A leucine on a short helical stretch is the most distinctive residue of this site, which also includes a phenylalanine and several acidic side chains. The target is a Halobacterial output domain-containing protein from Natronoarchaeum, possibly just one domain of it, and the binder was a 125-residue nanobody. All structures and binding effects here were predicted by computer, not measured in a lab.

Target sequence: MDIPPDAETVEIDLDTAVDVQILELVARVADRPVLELPALFDVVDSEALDVIVRDGIGITAMFEYADCMVHIDGTQIAVELLPG

Starting nanobody: QVQLQESGGGTVQPGGSLKLSCSAAPELFRMRENIGWFRQAPGQEREFVAGIRWKDGNTYYADSVKGRFTISRDNAMNAVYLQMNSVKAEDTAVYYCAASLSSRVRTSESQFQYWGQGTQVTVSS

Predicted structure:
Amino acid sequence: MDIPPDAETVEIDLDTAVDVQILELVARVADRPVLELPALFDVVDSEALDVIVRDGIGITAMFEYADCMVHIDGTQIAVELLPG
Amino acid sequence: QVQLQESGGGTVQPGGSLKLSCSAAPELFRMRENIGWFRQAPGQEREFVAGIRWKDGNTYYADSVKGRFTISRDNAMNAVYLQMNSVKAEDTAVYYCAASLSSRVRTSESQFQYWGQGTQVTVSS
């Protein structure tokens, strides 16, 4: 996965839902409270995220969310703020 | 700022009924995908009771309350309810409303990010 130099990256915590980890990282990168973000379920299906995390090897996804680009594979989430 | 607030706790006789309410702040109500009820008796770990997944209205219950408790929602009031019927002494606990931002069915307390302060239910003769 090509991660842009400005992206903030975290390792996925298997004990926490991946969608919550995405929300928290995006909130930090965009400097917005989690509860002011758009609903993540309007952008991505949580079951699809689970497949990526569970089966991880060789699967990478990226999608736009809350003025950020989100990159995810089976081991990490990376978030970069999109140009305004 | 209070994001979830329980009400409706009190004393009820065995075999009786009680209805708990949980109200959510509008921003949490917009973002949540699961709302659940947990309970904690003295000296016990907090345990799952019932939950509702918002996107499809699917309800799910701990085995100990199936057939006796019903979780429901009212979108106009930003509220979730727990109807407790046929209550037993073992139902005595502080009941907590909790919300998860995850769309998966959730029964572990670590998967819920927002919690109320709790309301006491006492089942006594």
């Amino acid at each position: 996965m090509d991660i842009p130099p400005d992206a903030e990256t975290v390792e996925i915590d298997l004990d926490t839902a991946v969608d919550v980890q995405i929300l928290e990282l995006v909130a930090r990168v965009a400097d917005r409270p989690v509860l002011e973000l758009p609903a993540l379920f309007d952008v991505v299906d949580s079951e699809a995220l689970d497949v990526i995390v569970r089966d991880g090897i060789g699967i990478t996804a990226m999608f736009e969310y809350a003025d950020c680009m989100v990159h995810i594979d089976g081991t990490q989430i990376a978030v970069e703020l999109l140009p305004g | 700022q209070v994001q979830l607030q329980e009400s409706g706790g009190g004393t009820v006789q065995p075999g009786g009924s009680l209805k708990l309410s949980c109200s959510a702040a509008p921003e949490l109500f917009r973002m949540r995908e699961n709302i659940g009820w947990f309970r904690q008796a003295p000296g016990q770990e907090r345990e799952f009771v019932a939950g509702i997944r918002w996107k499809d209205g699917n309800t799910y219950y701990a085995d100990s309350v199936k057939g006796r408790f019903t979780i429901s929602r009212d979108n106009a009031m930003n509220a979730v309810y727990l109807q407790m019927n046929s209550v037993k002494a073992e139902d005595t606990a502080v009941y907590y409303c909790a919300a998860s931002l995850s769309s998966r069915v959730r029964t572990s307390e670590s998967q819920f990010q927002y919690w109320g302060q709790g309301t006491q239910v006492t089942v006594s003769s």

Numbering runs sequentially along each chain, without an antibody scheme. In the starting model, the target's Leu35 was surrounded by the binder's Glu27, Leu28 and Met31 from CDR1 and Leu101 and Tyr114 from CDR3. The binder's Arg30 hydrogen-bonded to the target backbone there, while CDR3 residues 102 to 104 reached the target's Asp19, Ser46 and Asp50. Each round edited the nanobody and was compared with the reference, meaning the best design up to then.

In round 1, Arg30Lys/Glu33Gln was computed to be roughly neutral, so the reference stayed. In CDR1, Lys30 kept the hydrogen bond to the backbone of target Leu37 but lost the one to Leu35, and Gln33 lay against target Phe41 as the glutamate had. The binder's Lys55 gained a salt bridge to target Asp45 while some CDR3 contacts dropped away, so gains and losses may have cancelled.

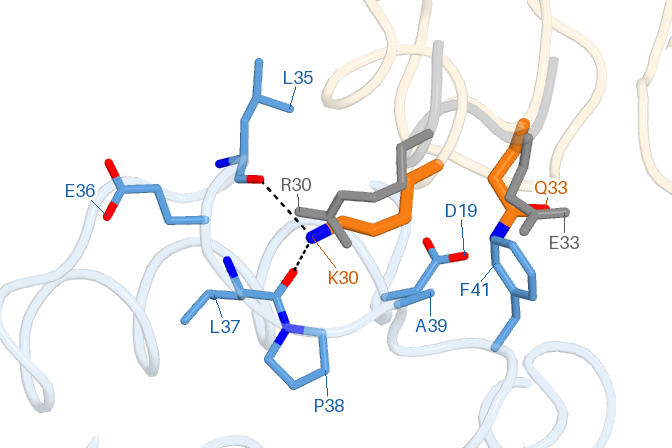
Arg30Lys/Glu33Gln near target Leu35, Leu37 and Phe41, with old side chains gray, new ones orange and target residues blue. In every panel, a dashed line is a polar contact in that particular model; the discussion ignores those that don't recur across predictions.

Round 2 tried Leu28Phe/Ser103Ile/Ser110Gly, which was computed to be unfavorable. No reliable binding pose emerged. In the reference, Leu28 had rested on target Leu35, Ser103 had hydrogen-bonded to target Asp19 and Ser46, and Ser110 had only grazed target Asp15. The cost could not be assigned to any one edit.

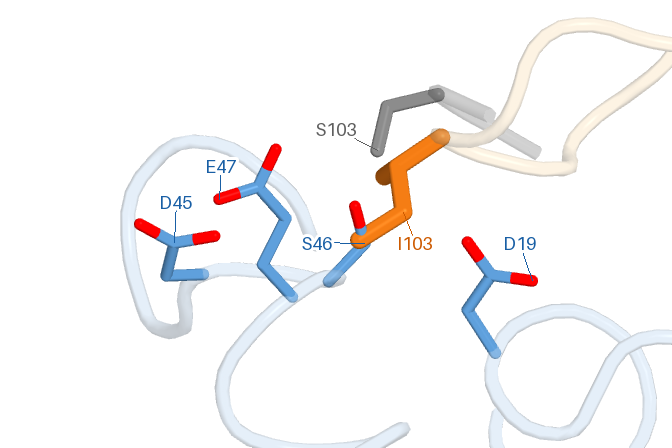
Ser103Ile laid onto the reference pose, near target Asp19, Ser46 and Glu47.

Arg32Glu/Ser103Lys, in round 3, was computed to be unfavorable too, and the model could not place it with confidence. Arg32 had only brushed target Phe41. A glutamate there brought negative charge toward an acidic target, and lysine replaced the hydrogen-bonding hydroxyl of Ser103, but either explanation was a guess.

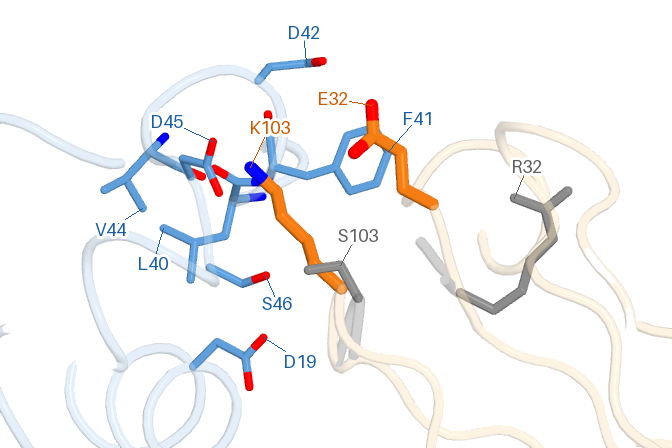
Ser103Lys/Arg32Glu laid onto the reference pose, near target Asp19, Phe41, Asp42 and Ser46.

For round 4, the CDR3 pair Leu101Ile/Tyr114Phe was computed to be unfavorable. Leu101 had contacted target Leu23 and Leu35, and Tyr114 had leaned on Leu35, whereas the variant had no dependable pose. Both edits preserved hydrophobicity, which suggested that exact shape or the tyrosine hydroxyl mattered.

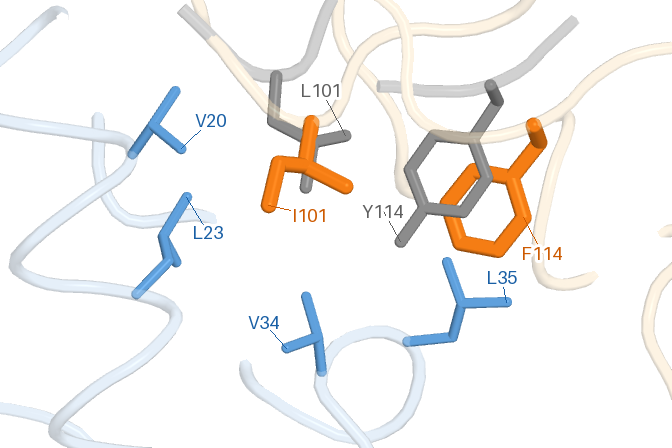
Leu101Ile/Tyr114Phe beside target Val20, Leu23, Val34 and Leu35.

Round 5 combined Met31Lys/Ser103Leu/Gln111Glu, and the computed effect was unfavorable. Again the pose was uncertain. The edits put a charge where Met31 had covered target Leu35 and Ala39, removed the Ser103 hydroxyl, and placed an acid where Gln111 had bonded to the backbone of target Asp15 and Ala17. Any of these could have hurt.

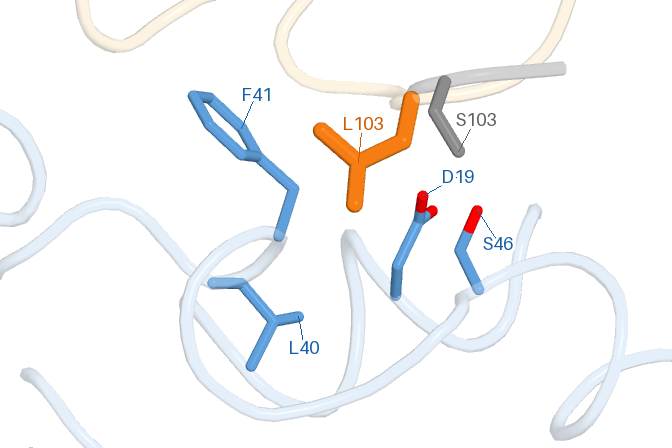
Ser103Leu near target Asp19, Leu40, Phe41 and Ser46.

Arg32Ile/Lys55Arg was computed to be favorable in round 6 and became the reference. Ile32 gave up the arginine's faint touch on target Phe41, while in CDR2 Arg55 settled against that ring, where the lysine had made no lasting contact. A flat guanidinium group suits an aromatic face, which offered a plausible reason, although the edits were not tested separately.

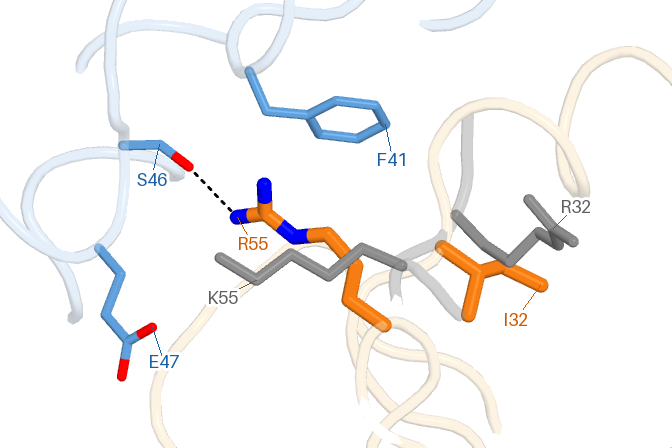
Lys55Arg/Arg32Ile near target Phe41, Ser46 and Glu47.

In round 7, Ser103Met/Arg106Thr was computed to be favorable and was carried forward. Met103 kept the backbone hydrogen bond to target Asp19 but lost the serine's additional bond to Asp19 and its contact with Glu47. Position 106 stayed off the target. Elsewhere, the binder's Leu101, Gln111 and Gln113 picked up target Leu35, Ala17 and Val20, respectively. The hydroxyl was evidently dispensable, and flexible methionine may have fitted where isoleucine, leucine and lysine did not, though each of those came with other edits.

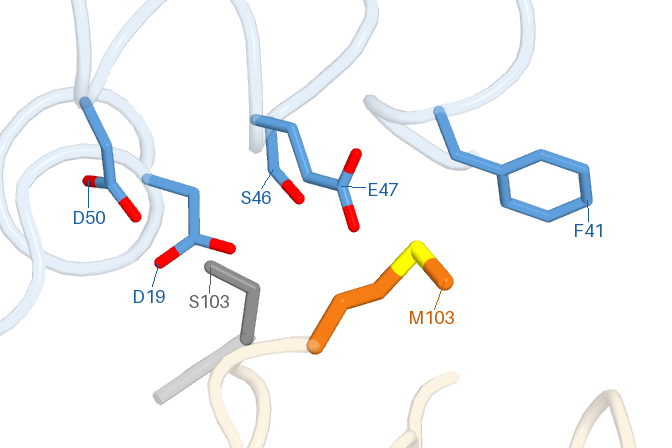
Ser103Met among target Asp19, Phe41, Ser46, Glu47 and Asp50.

Round 8 brought Leu28Phe/Asn34His in CDR1, a pair computed to be favorable and adopted. Phe28 lay on target Leu35 as the leucine had, perhaps covering it more broadly, and position 34 remained out of contact. The binder's Met31 reached target Leu37, Met103 reached Phe41, and Leu101 shifted from Leu35 to Val34, while Gln113 left Val20. Leu28Phe had also appeared in round 2, so that setback more likely came from its companions or the earlier background.

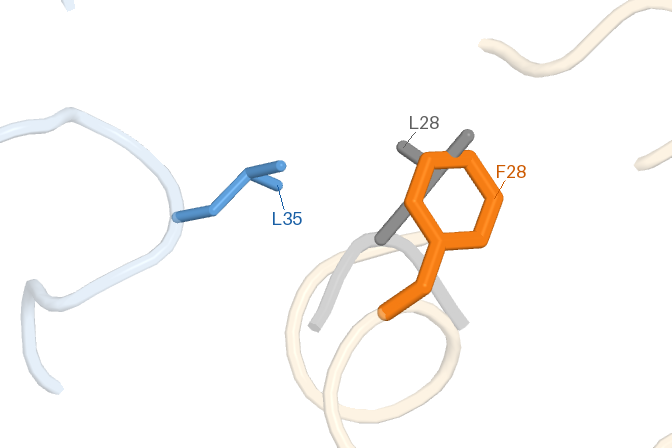
Leu28Phe next to target Leu35.

Phe28Arg/Arg55Asn, tested in round 9, was computed to be strongly unfavorable. Arg28 no longer held target Leu35, and Asn55 no longer held Phe41. The binder's Arg30 also lost its backbone hydrogen bonds. New contacts with target Thr16, Val20 and Leu23 apparently could not make up for loosening the grip on both hydrophobic residues.

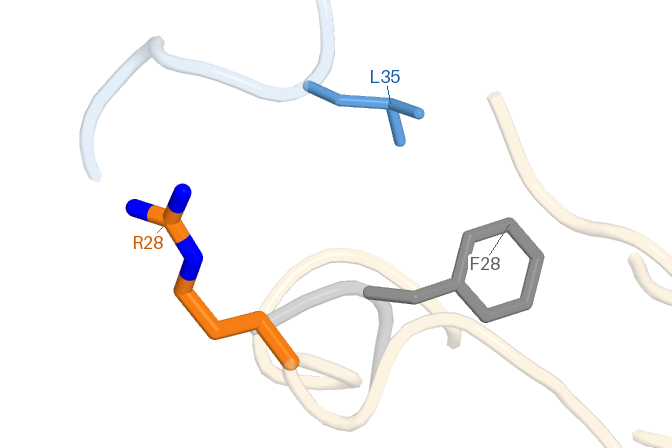
Phe28Arg next to target Leu35.

Round 10, Arg30Lys/Tyr114Arg, was computed to be unfavorable by a wide margin. No trustworthy pose remained to show what became of the bonds from Arg30 to the backbone of target Leu35 and Leu37, or of the Tyr114 contact with Leu35. Since Lys30 had been tolerated in round 1, in a different background, the likelier cause was trading an aromatic ring for a charge beside the target leucine.

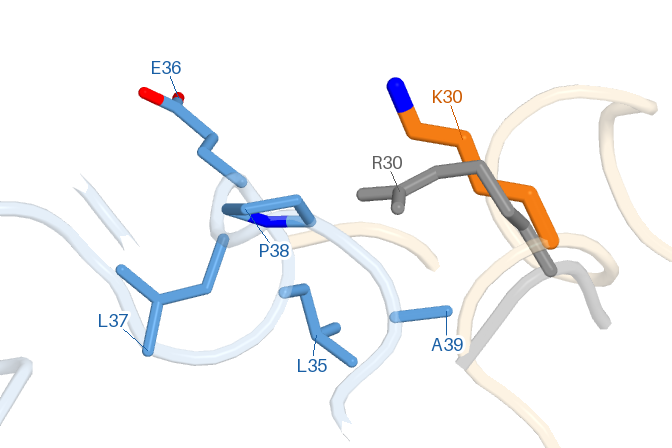
Arg30Lys beside the target stretch from Leu35 to Ala39.

With Met31Lys/Arg53Lys/Glu109Pro, round 11 was computed to be unfavorable. Met31 had spread over target Leu35, Leu37, Pro38 and Ala39. Lys31 kept only the packing on Leu35 and bonded to the Leu37 backbone, while the binder's Arg30 lost its own bonds there, as if displaced. In CDR2, Lys53 did not maintain the arginine's salt bridge to target Glu47, so charge alone seemed insufficient. Position 109 was out of contact before and after.

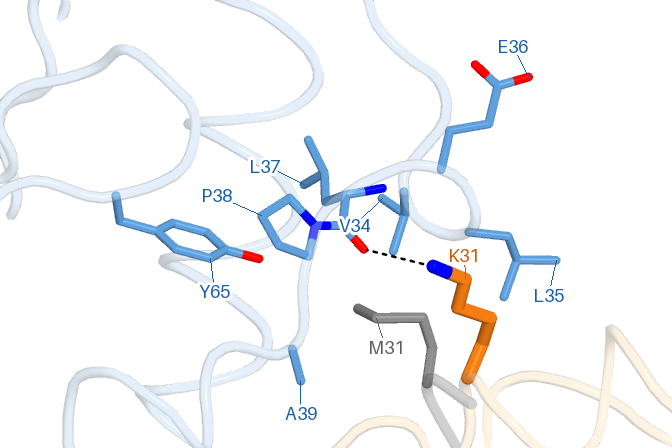
Met31Lys near target Leu35, Leu37, Pro38 and Ala39.

In round 12, Phe28Tyr/Leu101Phe was computed to be highly unfavorable, and it yielded no credible pose. Phe28 had been resting on target Leu35, and Leu101 on Leu23 and Val34. The added hydroxyl at 28 may have been unwelcome, or the ring at 101 may have fitted poorly where leucine sat.

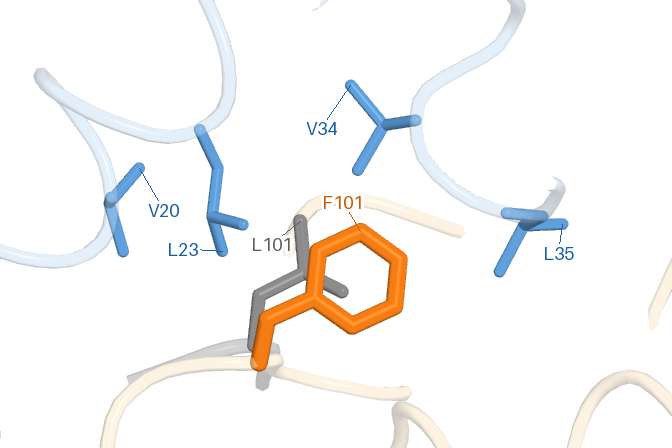
Leu101Phe beside target Val20, Leu23, Val34 and Leu35.

Round 13 made Glu33Ala/Ile35Val/Thr106Ser, which was computed to be favorable and became the reference. Ala33 skimmed target Phe41 just as the glutamate had, and binder positions 35 and 106 stayed off the target. The binder's Arg55 gained a salt bridge to target Asp42, while Gln111 lost its bond to Ala17. Removing a nearby negative charge may have freed Arg55, but the edited residues' own contacts did not explain the gain.

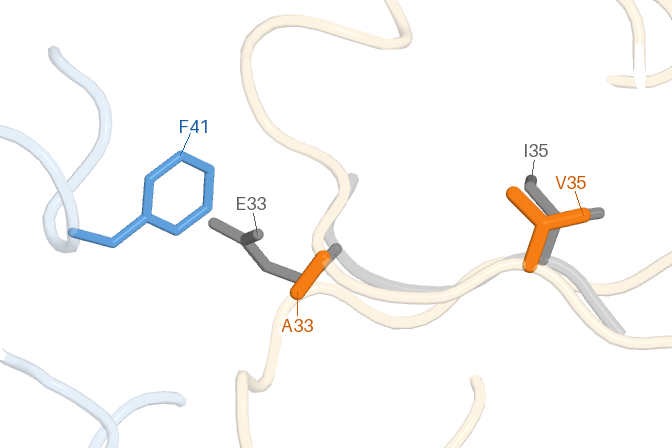
Glu33Ala/Ile35Val with target Phe41.

Arg30Pro/Arg104Leu was computed to be strongly unfavorable in round 14. Proline has no hydrogen-bond donor, and it merely grazed target Ala39 and Phe41 where Arg30 had bonded to the backbone. Leu104 touched target Ala17, Ser46, Glu47 and Asp50 and removed a like-charge pairing with target Arg54, but it forfeited the salt bridge to Asp50. The bridge from the binder's Arg53 to Glu47 went too. Added packing seemed a poor substitute for these polar anchors.

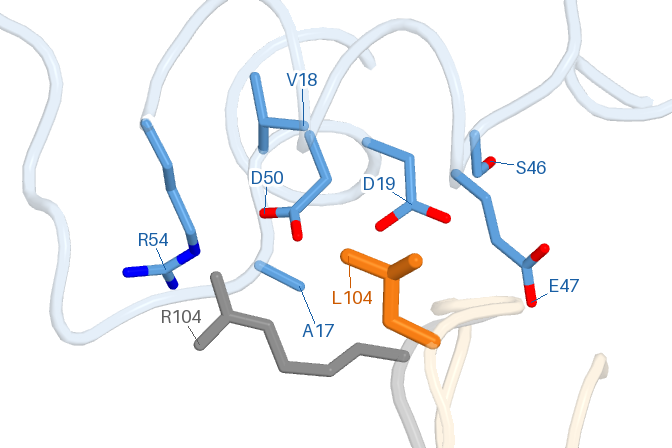
Arg104Leu among target Ala17, Ser46, Glu47, Asp50 and Arg54.

For Arg53Ser/Leu101Tyr in round 15, the computed result was unfavorable. The short Ser53 lost the salt bridge to target Glu47. Tyr101 retained target Leu23 and Val34, added Val20 and hydrogen-bonded to Glu24. A ring could therefore be accommodated at 101, and the lost bridge may have outweighed its new contacts.

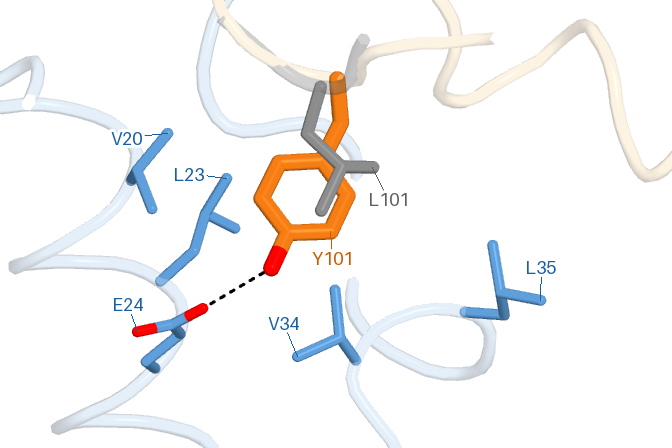
Leu101Tyr beside target Val20, Leu23, Glu24 and Val34.

Round 16 tested Ile32Leu/Ala33Tyr, computed to be very unfavorable. Leu32 lost a marginal touch on target Phe41, while Tyr33 pressed against that ring and hydrogen-bonded to target Ser46. However, the binder's Met103 came off Phe41 and Leu101 came off Val34. The bulky tyrosine may have made its contacts by crowding out CDR3.

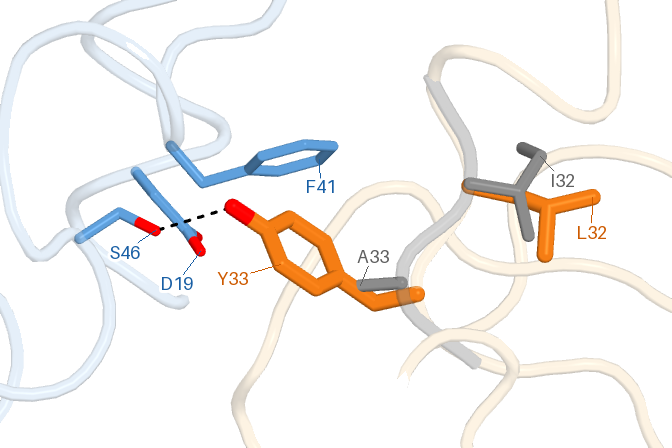
Ala33Tyr/Ile32Leu near target Asp19, Phe41 and Ser46.

In round 17, Met31Val/Arg104Trp was computed to be unfavorable, and heavily so. The shorter Val31 reached only target Leu35, where methionine had also covered Val34 and Ala39. Trp104 lay against target Asp50 but could not form a salt bridge, and it lost Ala17. As in round 14, an uncharged residue seemed ill-suited to this acidic spot, though the reduced reach at 31 may have shared the cost.

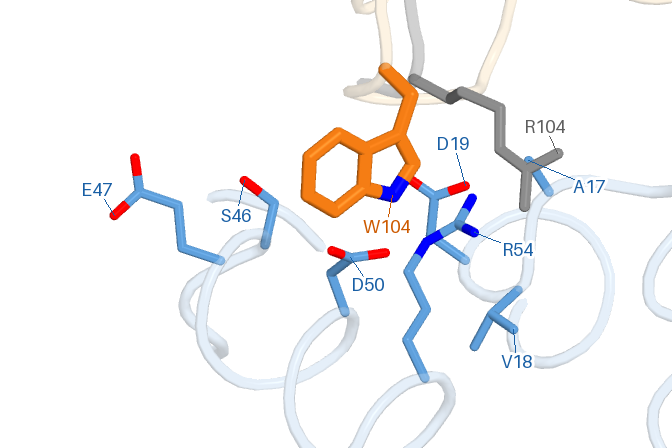
Arg104Trp near target Ala17, Asp19, Asp50 and Arg54.

Val105Arg/Gln111His, in round 18, was computed to be favorable and was kept. In CDR3, position 105 made no stable contact before or after, and His111 only brushed target Ala17, where glutamine had brushed Asp15, Thr16 and Ala17. The contacts did not account for the gain, although extra positive charge near an acidic target could have helped.

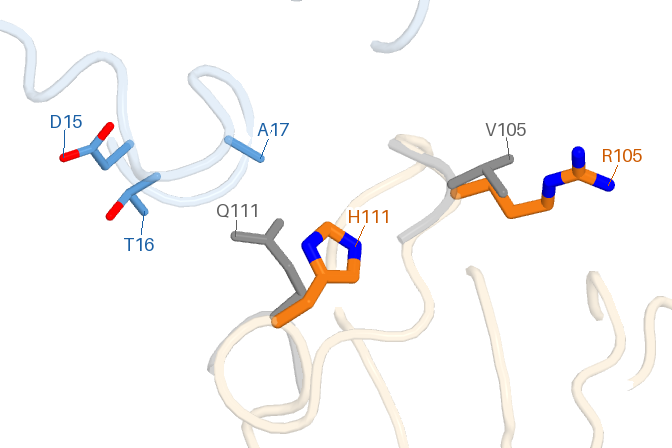
Gln111His/Val105Arg near target Asp15, Thr16 and Ala17.

That variant was the best overall, with a confidently modelled interface and predicted binding far better than the start. It carried Leu28Phe/Arg32Ile/Glu33Ala/Asn34His/Ile35Val/Lys55Arg/Ser103Met/Val105Arg/Arg106Ser/Gln111His.

Final nanobody: QVQLQESGGGTVQPGGSLKLSCSAAPEFFRMIAHVGWFRQAPGQEREFVAGIRWRDGNTYYADSVKGRFTISRDNAMNAVYLQMNSVKAEDTAVYYCAASLSMRRSTSESHFQYWGQGTQVTVSS

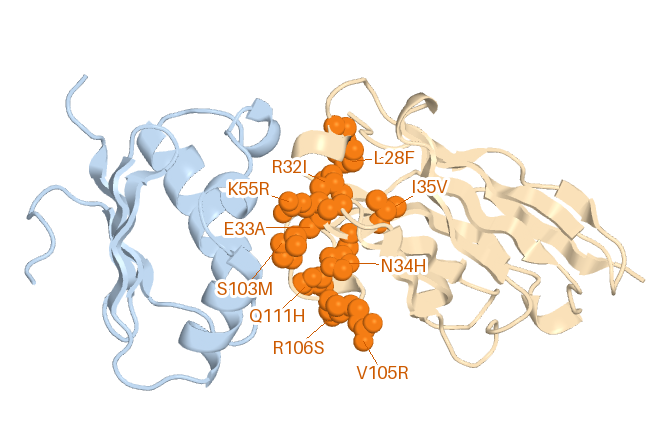
The whole final complex, with the target pale blue, the binder pale orange and side chains that differ from the start as orange spheres.

Because edits always came in groups, the preferences at single positions remained inferences. The predictions favored a largely hydrophobic cover for target Leu35, made of the binder's Phe28, Tyr114 and long, flexible Met31, joined by framework Gln3. Next to it, they favored leucine at 101 against target Leu23 and Val34, and arginine at 30 for the backbone of Leu35 and Leu37, with lysine tolerated once. Around target Phe41, they favored Arg55 and Met103, with a small residue at 33 leaving room.

On the acidic side, the predictions favored arginine at 53 for target Glu47 and at 104 for Asp50, despite the neighboring target Arg54, with Ser102 and the backbone of residue 103 bonding to Asp19. They went against designs that put charges at 28, 31 or 114, shortened Met31, placed proline at 30 or a bulky ring at 33, or gave up either salt-bridging arginine, even when the replacement touched more of the target.